The site on this target, a perlucin-like protein from Sabethini, poses a problem of mixed chemistry. It is mostly loops, with acidic side chains, arginines and a few hydrophobic groups close together, so a binder has to cover the greasy parts without leaving charges or hydrogen-bonding groups unpaired. The binder here was a 121-residue nanobody. All structures and binding effects were computed, and none was checked by experiment.

Target sequence: MHFTVYLSSLLLLAITSFGQNGIPFNVGRFNKYVVINNRVNYFEAWRGCQYYGQQLASITTREENEILRELLDMPEHANHTYWIAGTDVGRKGSWIWITNNEPVVLFTNWGHVGPDMSQRQNCMTVGRFADDRTMWDDVECDQNMYFICERIPRKPIRYVS

Starting nanobody: QVQLVESGGGLVQAGGSLRLSCAASGFTLSDKDVYWYRQAPGKEREWVAAIRKDNGRTRYADSVKGRFTISRDNAKNTVYLQMNSLKPEDTAVYYCNVIDPKGNGDFIVYWGQGTQVTVSA

Numbering runs sequentially along each chain and follows no antibody scheme. Each variant was made from the best design so far, which I call the parent sequence.

After replacing A with I at position 50 and K with T at position 53, both in CDR2, predicted affinity stayed about level with the parent sequence. A50 had only grazed target V113, whereas the larger isoleucine packed against it. Position 53 had no steady contact either way. Elsewhere, binder D33 gained a salt bridge to target R128 while binder I99 lost its packing there. Neither replacement was kept.

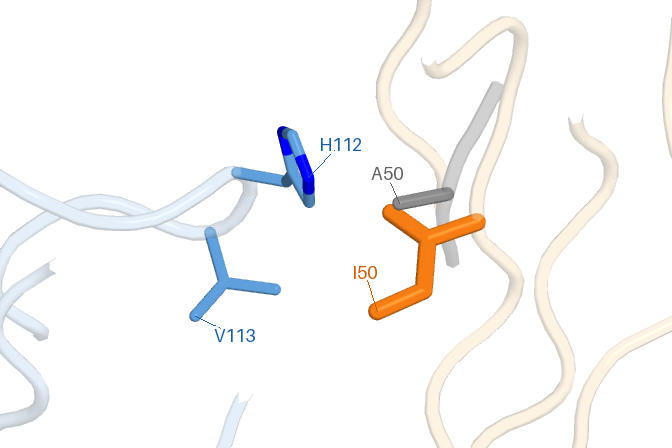
A to I at position 50, with the old side chain gray, the new one orange, and target H112 and V113 blue. Each close-up shows one of several predicted models, with close polar atoms joined by dashes; the text counts only contacts that most of the models share.

Consider N to K at position 97 with I to F at position 99, in CDR3. Predicted affinity fell sharply. N97 had brushed target A130 and I99 had rested against target R128, but the variant could not be placed reliably. A new positive charge near that arginine or a bulky ring could have been responsible.

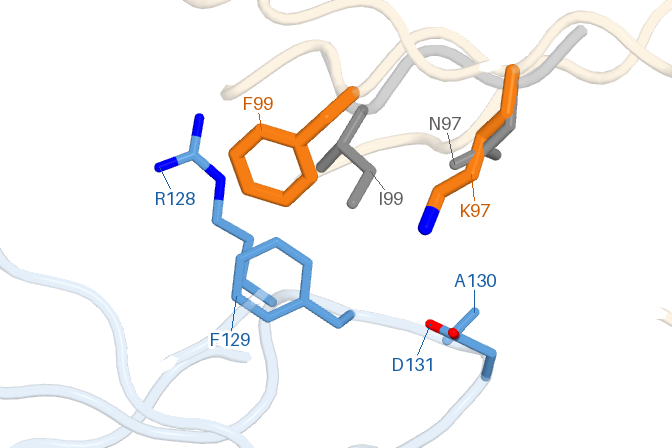
N to K at position 97 and I to F at position 99, with target R128, F129, A130 and D131.

As I read the prediction, F to W at position 107 was a loss for binding. This CDR3 phenylalanine had lain against target N79, H80, G127 and R128, with a backbone hydrogen bond to N79. Tryptophan gave no dependable pose, perhaps because its larger ring did not fit there.

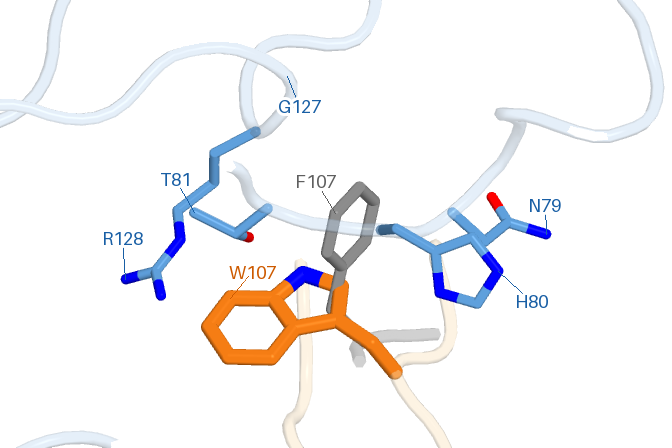
F to W at position 107, laid onto the earlier pose, with target N79, H80, T81, G127 and R128.

Between the parent sequence and the variant with F to L at position 107, the better predicted binder was the parent. Leucine also left the binding mode uncertain, which suggests that hydrophobicity alone could not stand in for the flat phenyl ring.

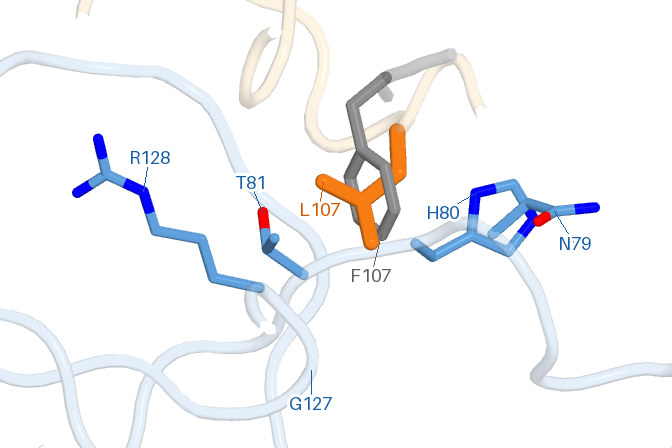
F to L at position 107, with target N79, H80, T81, G127 and R128.

Next came D to G at position 54 with I to T at position 108. Predicted outcome: a gain of affinity. D54, in CDR2, had sat close to target D116, and glycine removed that pairing of negative charges. Neither residue at CDR3 position 108 made a steady contact. Binder R52 gained a salt bridge to target D137, while binder R59 lost its hydrogen bond to the backbone of target V113. Relief of repulsion is plausible, although the replacements were not tested separately. Both were carried forward.

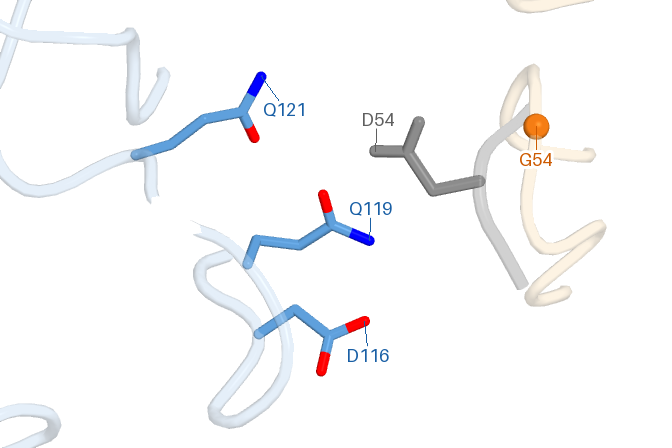
D to G at position 54, with target D116, Q119 and Q121.

Following Y to R at position 35 and D to F at position 106, modelled affinity decreased greatly. Y35, in CDR1, had packed against target H112 and F129. D106, in CDR3, had made a salt bridge to target R39 and a hydrogen bond to H80. The variant removed both an aromatic contact and a charge partner, and no convincing complex emerged.

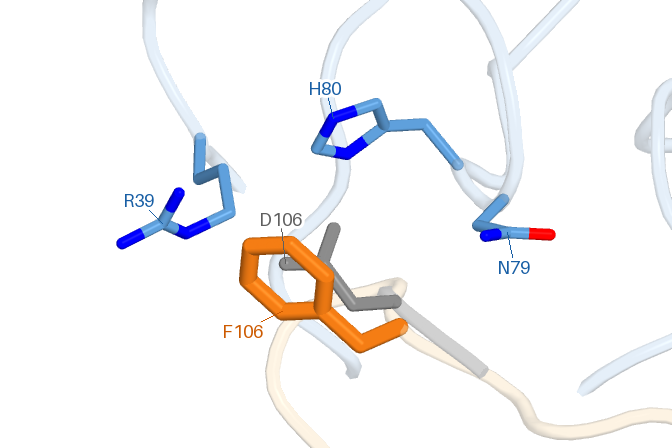
D to F at position 106, with target R39, N79 and H80.

Take N to Y at position 104, in CDR3. Predicted affinity was neither clearly raised nor lowered. Both residues lay against target R39 and hydrogen-bonded to it through their backbone, which probably explains the tolerance for a different side chain. The parent sequence kept its asparagine.

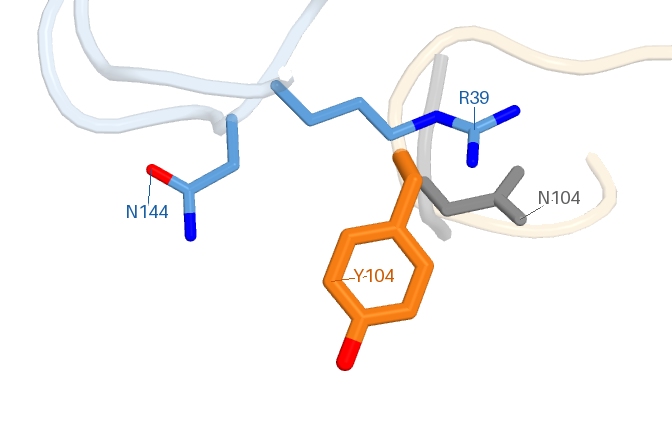
N to Y at position 104, with target R39 and N144.

The way I see it, F to Q at position 107 was a gain for predicted binding. The pose shifted, and glutamine left the phenylalanine's site to hydrogen-bond with target Q143 and pack against M145. Binder Y35 gained packing on target R128, and binder Y37 bonded to the backbone of target A130. Some packing on target H112 and F129 was lost, and binder D33 approached the like-charged target D137. Unlike leucine or tryptophan, a flexible amide apparently supported a different arrangement. This variant became the parent sequence.

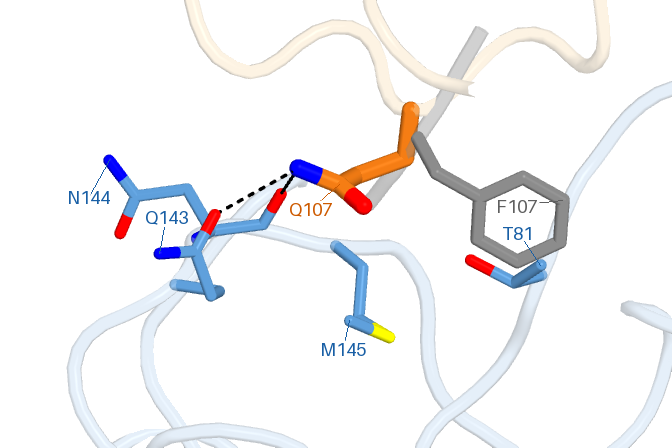
F to Q at position 107, with the old binder laid onto the new pose beside target T81, Q143, N144 and M145.

Of the new parent sequence and its variant with Y to W at position 35, the parent was predicted to bind far better. Tyrosine had nestled against target R128 and F129, while tryptophan yielded no reliable pose. I infer that there was little room for a second ring.

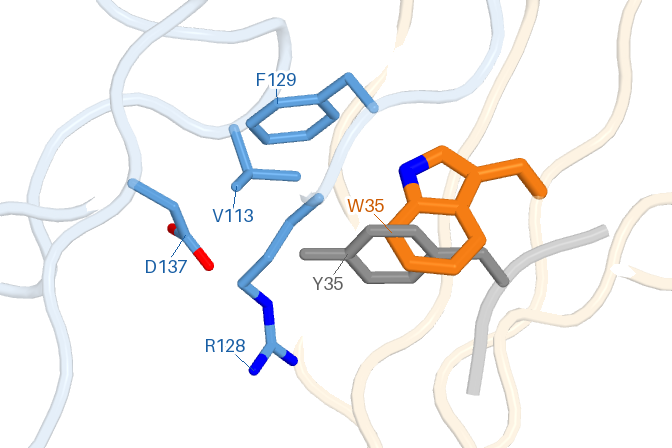
Y to W at position 35, with target V113, R128, F129 and D137.

Another variant combined Y to R at position 35 with A to Y at position 50. Predicted outcome: a large loss of affinity. Again the complex could not be modelled with confidence. Arginine would bring positive charge to where tyrosine had met target R128, and a ring at position 50 might crowd target V113, which alanine had just reached. Either could have done the damage.

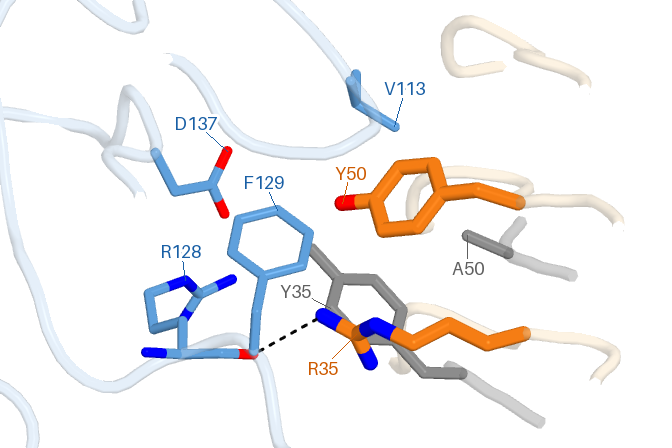
Y to R at position 35 and A to Y at position 50, with target V113, R128, F129 and D137.

With T to E at position 108, computed affinity decreased relative to the parent sequence. Threonine had lightly touched target N79 and H80, but glutamate found no steady partner, and the pose moved. Binder G105 and D106 regained their starting contacts with target T81 and R39, respectively, while the recently acquired contacts of binder Y35 and Y37 disappeared. The trade appears to have been unfavorable.

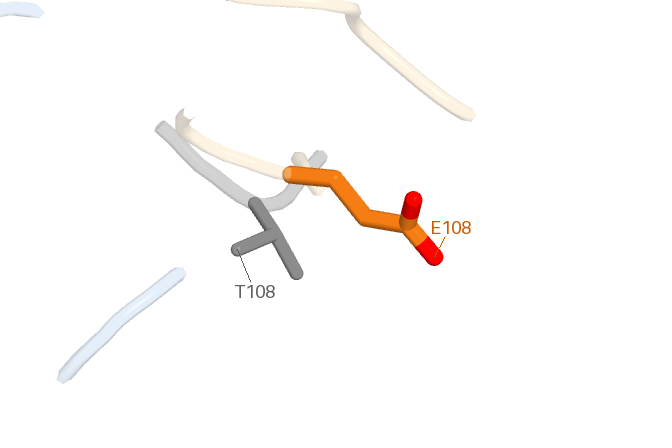
T to E at position 108, with the old binder laid onto the new pose and no target residue close enough to draw.

Consider R to D at position 59 with G to L at position 105. Predicted affinity was raised. Position 59, in CDR2, still packed against target V113, and position 105, in CDR3, kept its backbone hydrogen bond to target R39, so the local contacts do not explain the gain. Elsewhere, binder D33, R52 and Q107 gained contacts with target R128, D116 and N79, respectively, while binder N55 and R57 lost polar contacts with D116. Both replacements entered the parent sequence.

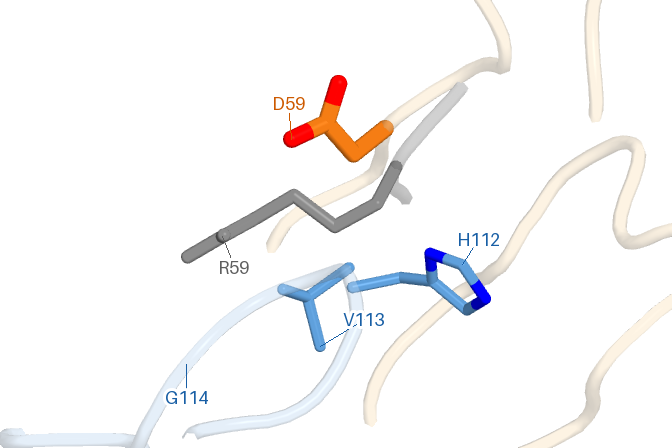
R to D at position 59, with target H112, V113 and G114.

To my eye, A to S at position 50 with T to A at position 108 was a heavy loss for modelled binding. Serine grazed target V113 much as alanine had. T108, however, had by now settled against target R39 and M145, with hydrogen bonds to T81 and the backbone of N79, and alanine kept only a faint touch on N79. That makes position 108 the likelier cause, though the pairing leaves it unproven.

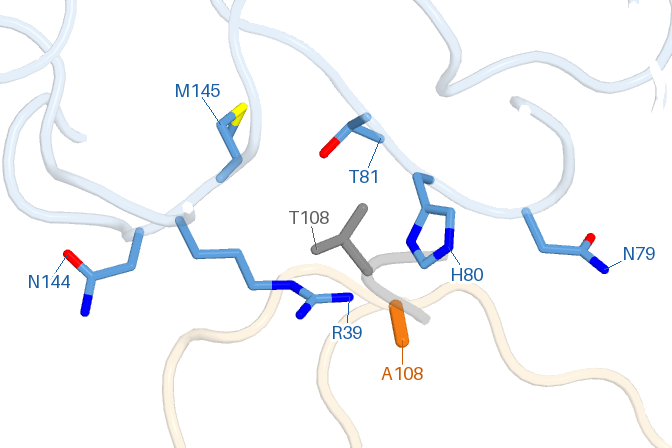
T to A at position 108, with target R39, N79, H80, T81, N144 and M145.

Between the parent sequence and the variant with G to V at position 103, the better predicted binder was the variant. This CDR3 glycine had hardly reached target R39. Valine made a backbone hydrogen bond to it and packed against target N144, and its branched side chain may also have steadied the loop. Binder R52 and R57 gained hydrogen bonds to the target backbone, and binder I99 reached target M145. The valine was kept.

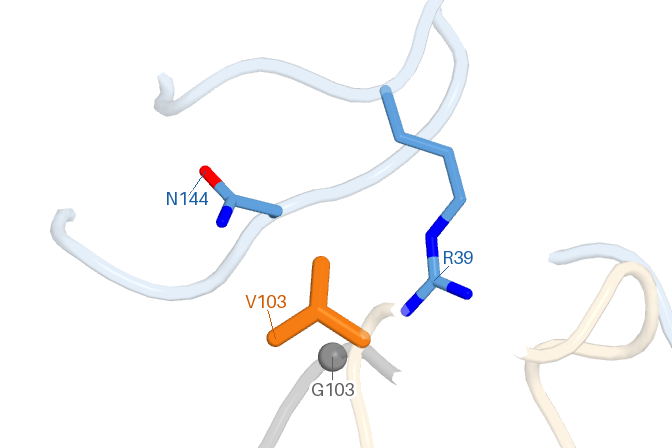
G to V at position 103, with target R39 and N144.

Then came A to F at position 50. Predicted outcome: a large loss of affinity. The ring packed against target V113, which alanine had only skimmed, but binder D33 lost hydrogen bonds to target Q121 and R128, and binder Y35 came off R128. New salt bridges formed, yet binder R52 also drew near the like-charged R128. Since isoleucine had been tolerated in an earlier background, I suspect the ring exceeded the available space.

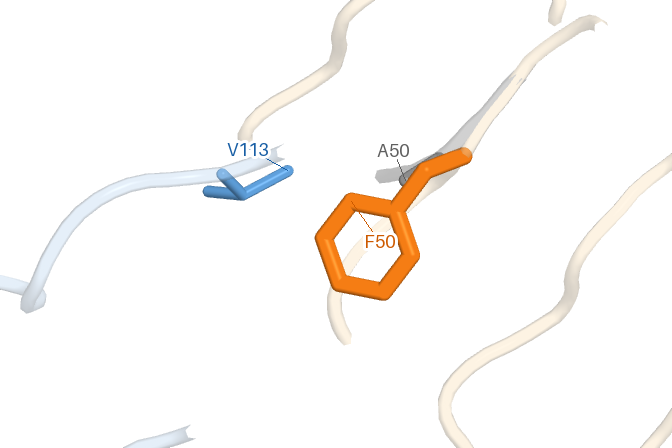
A to F at position 50, with target V113.

After T to Y at position 108, predicted affinity dropped steeply. Tyrosine kept the threonine's packing and added hydrogen bonds to target R39 and the backbone of Y146, but lost the bond to the backbone of target T81. Binder I99 and D106 also lost contacts with target M145 and Y146, respectively. The larger residue seems to have made its contacts at its neighbors' expense.

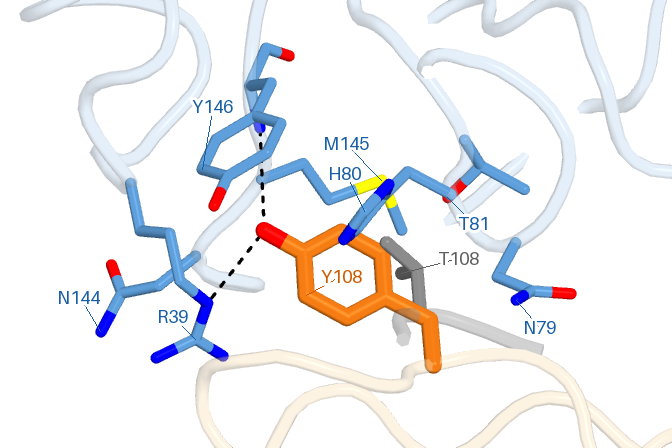
T to Y at position 108, with target R39, N79, H80, T81, N144, M145 and Y146.

Take Y to F at position 35 with L to T at position 105. Expected affinity was much lower than for the parent sequence. Phenylalanine still lay against target R128 and F129, and threonine kept the backbone bond to target R39, so direct contacts explain little. Binder D33 and R52 lost hydrogen bonds to target Q121 and D138, respectively, but I cannot assign that to either replacement.

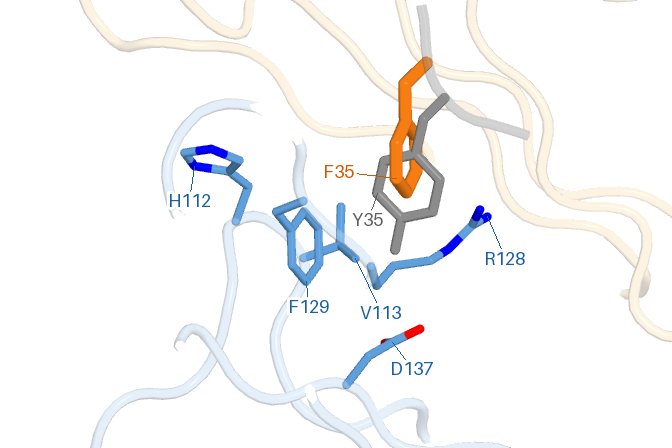
Y to F at position 35, with target H112, V113, R128, F129 and D137.

The best design overall was the variant that introduced V103, which also carried G54, D59, L105, Q107 and T108. It had a confidently modelled interface and was predicted to bind far better than the starting nanobody.

Final sequence: QVQLVESGGGLVQAGGSLRLSCAASGFTLSDKDVYWYRQAPGKEREWVAAIRKGNGRTDYADSVKGRFTISRDNAKNTVYLQMNSLKPEDTAVYYCNVIDPKVNLDQTVYWGQGTQVTVSA

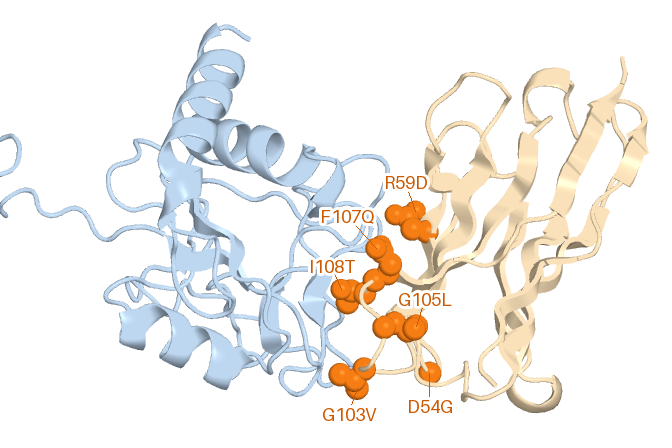
The whole final complex, with the target pale blue, the binder pale orange and side chains that differ from the start as orange spheres.

For this target, the predictions favored a CDR3 that hydrogen-bonds extensively through its backbone: V103 and L105 to target R39, and T108 and V109 to target N79. Valine did better than glycine at position 103, and glutamine did better than any hydrophobic residue tried at 107. Position 108 suited threonine, small but able both to pack and to hydrogen-bond, over glutamate or tyrosine. Binder D100 paired with target R39, and binder D106 with target H80 and Y146.

Outside CDR3, the favored model kept binder Y35 against target R128 and F129, with framework Y37, W47 and W111 covering target D131, H112 and A130. Every variant that replaced Y35 fared much worse, although only tryptophan was tested alone. In CDR2, basic R52 and K53 met target D138 and E140, and R57 bonded to the target backbone from V113 to P115. The predictions argue against an aromatic ring at position 50 and, more tentatively, against an acid at position 54 beside target D116. Above all, they discourage adding bulk that wins a local contact but disturbs the surrounding hydrogen bonds and packing.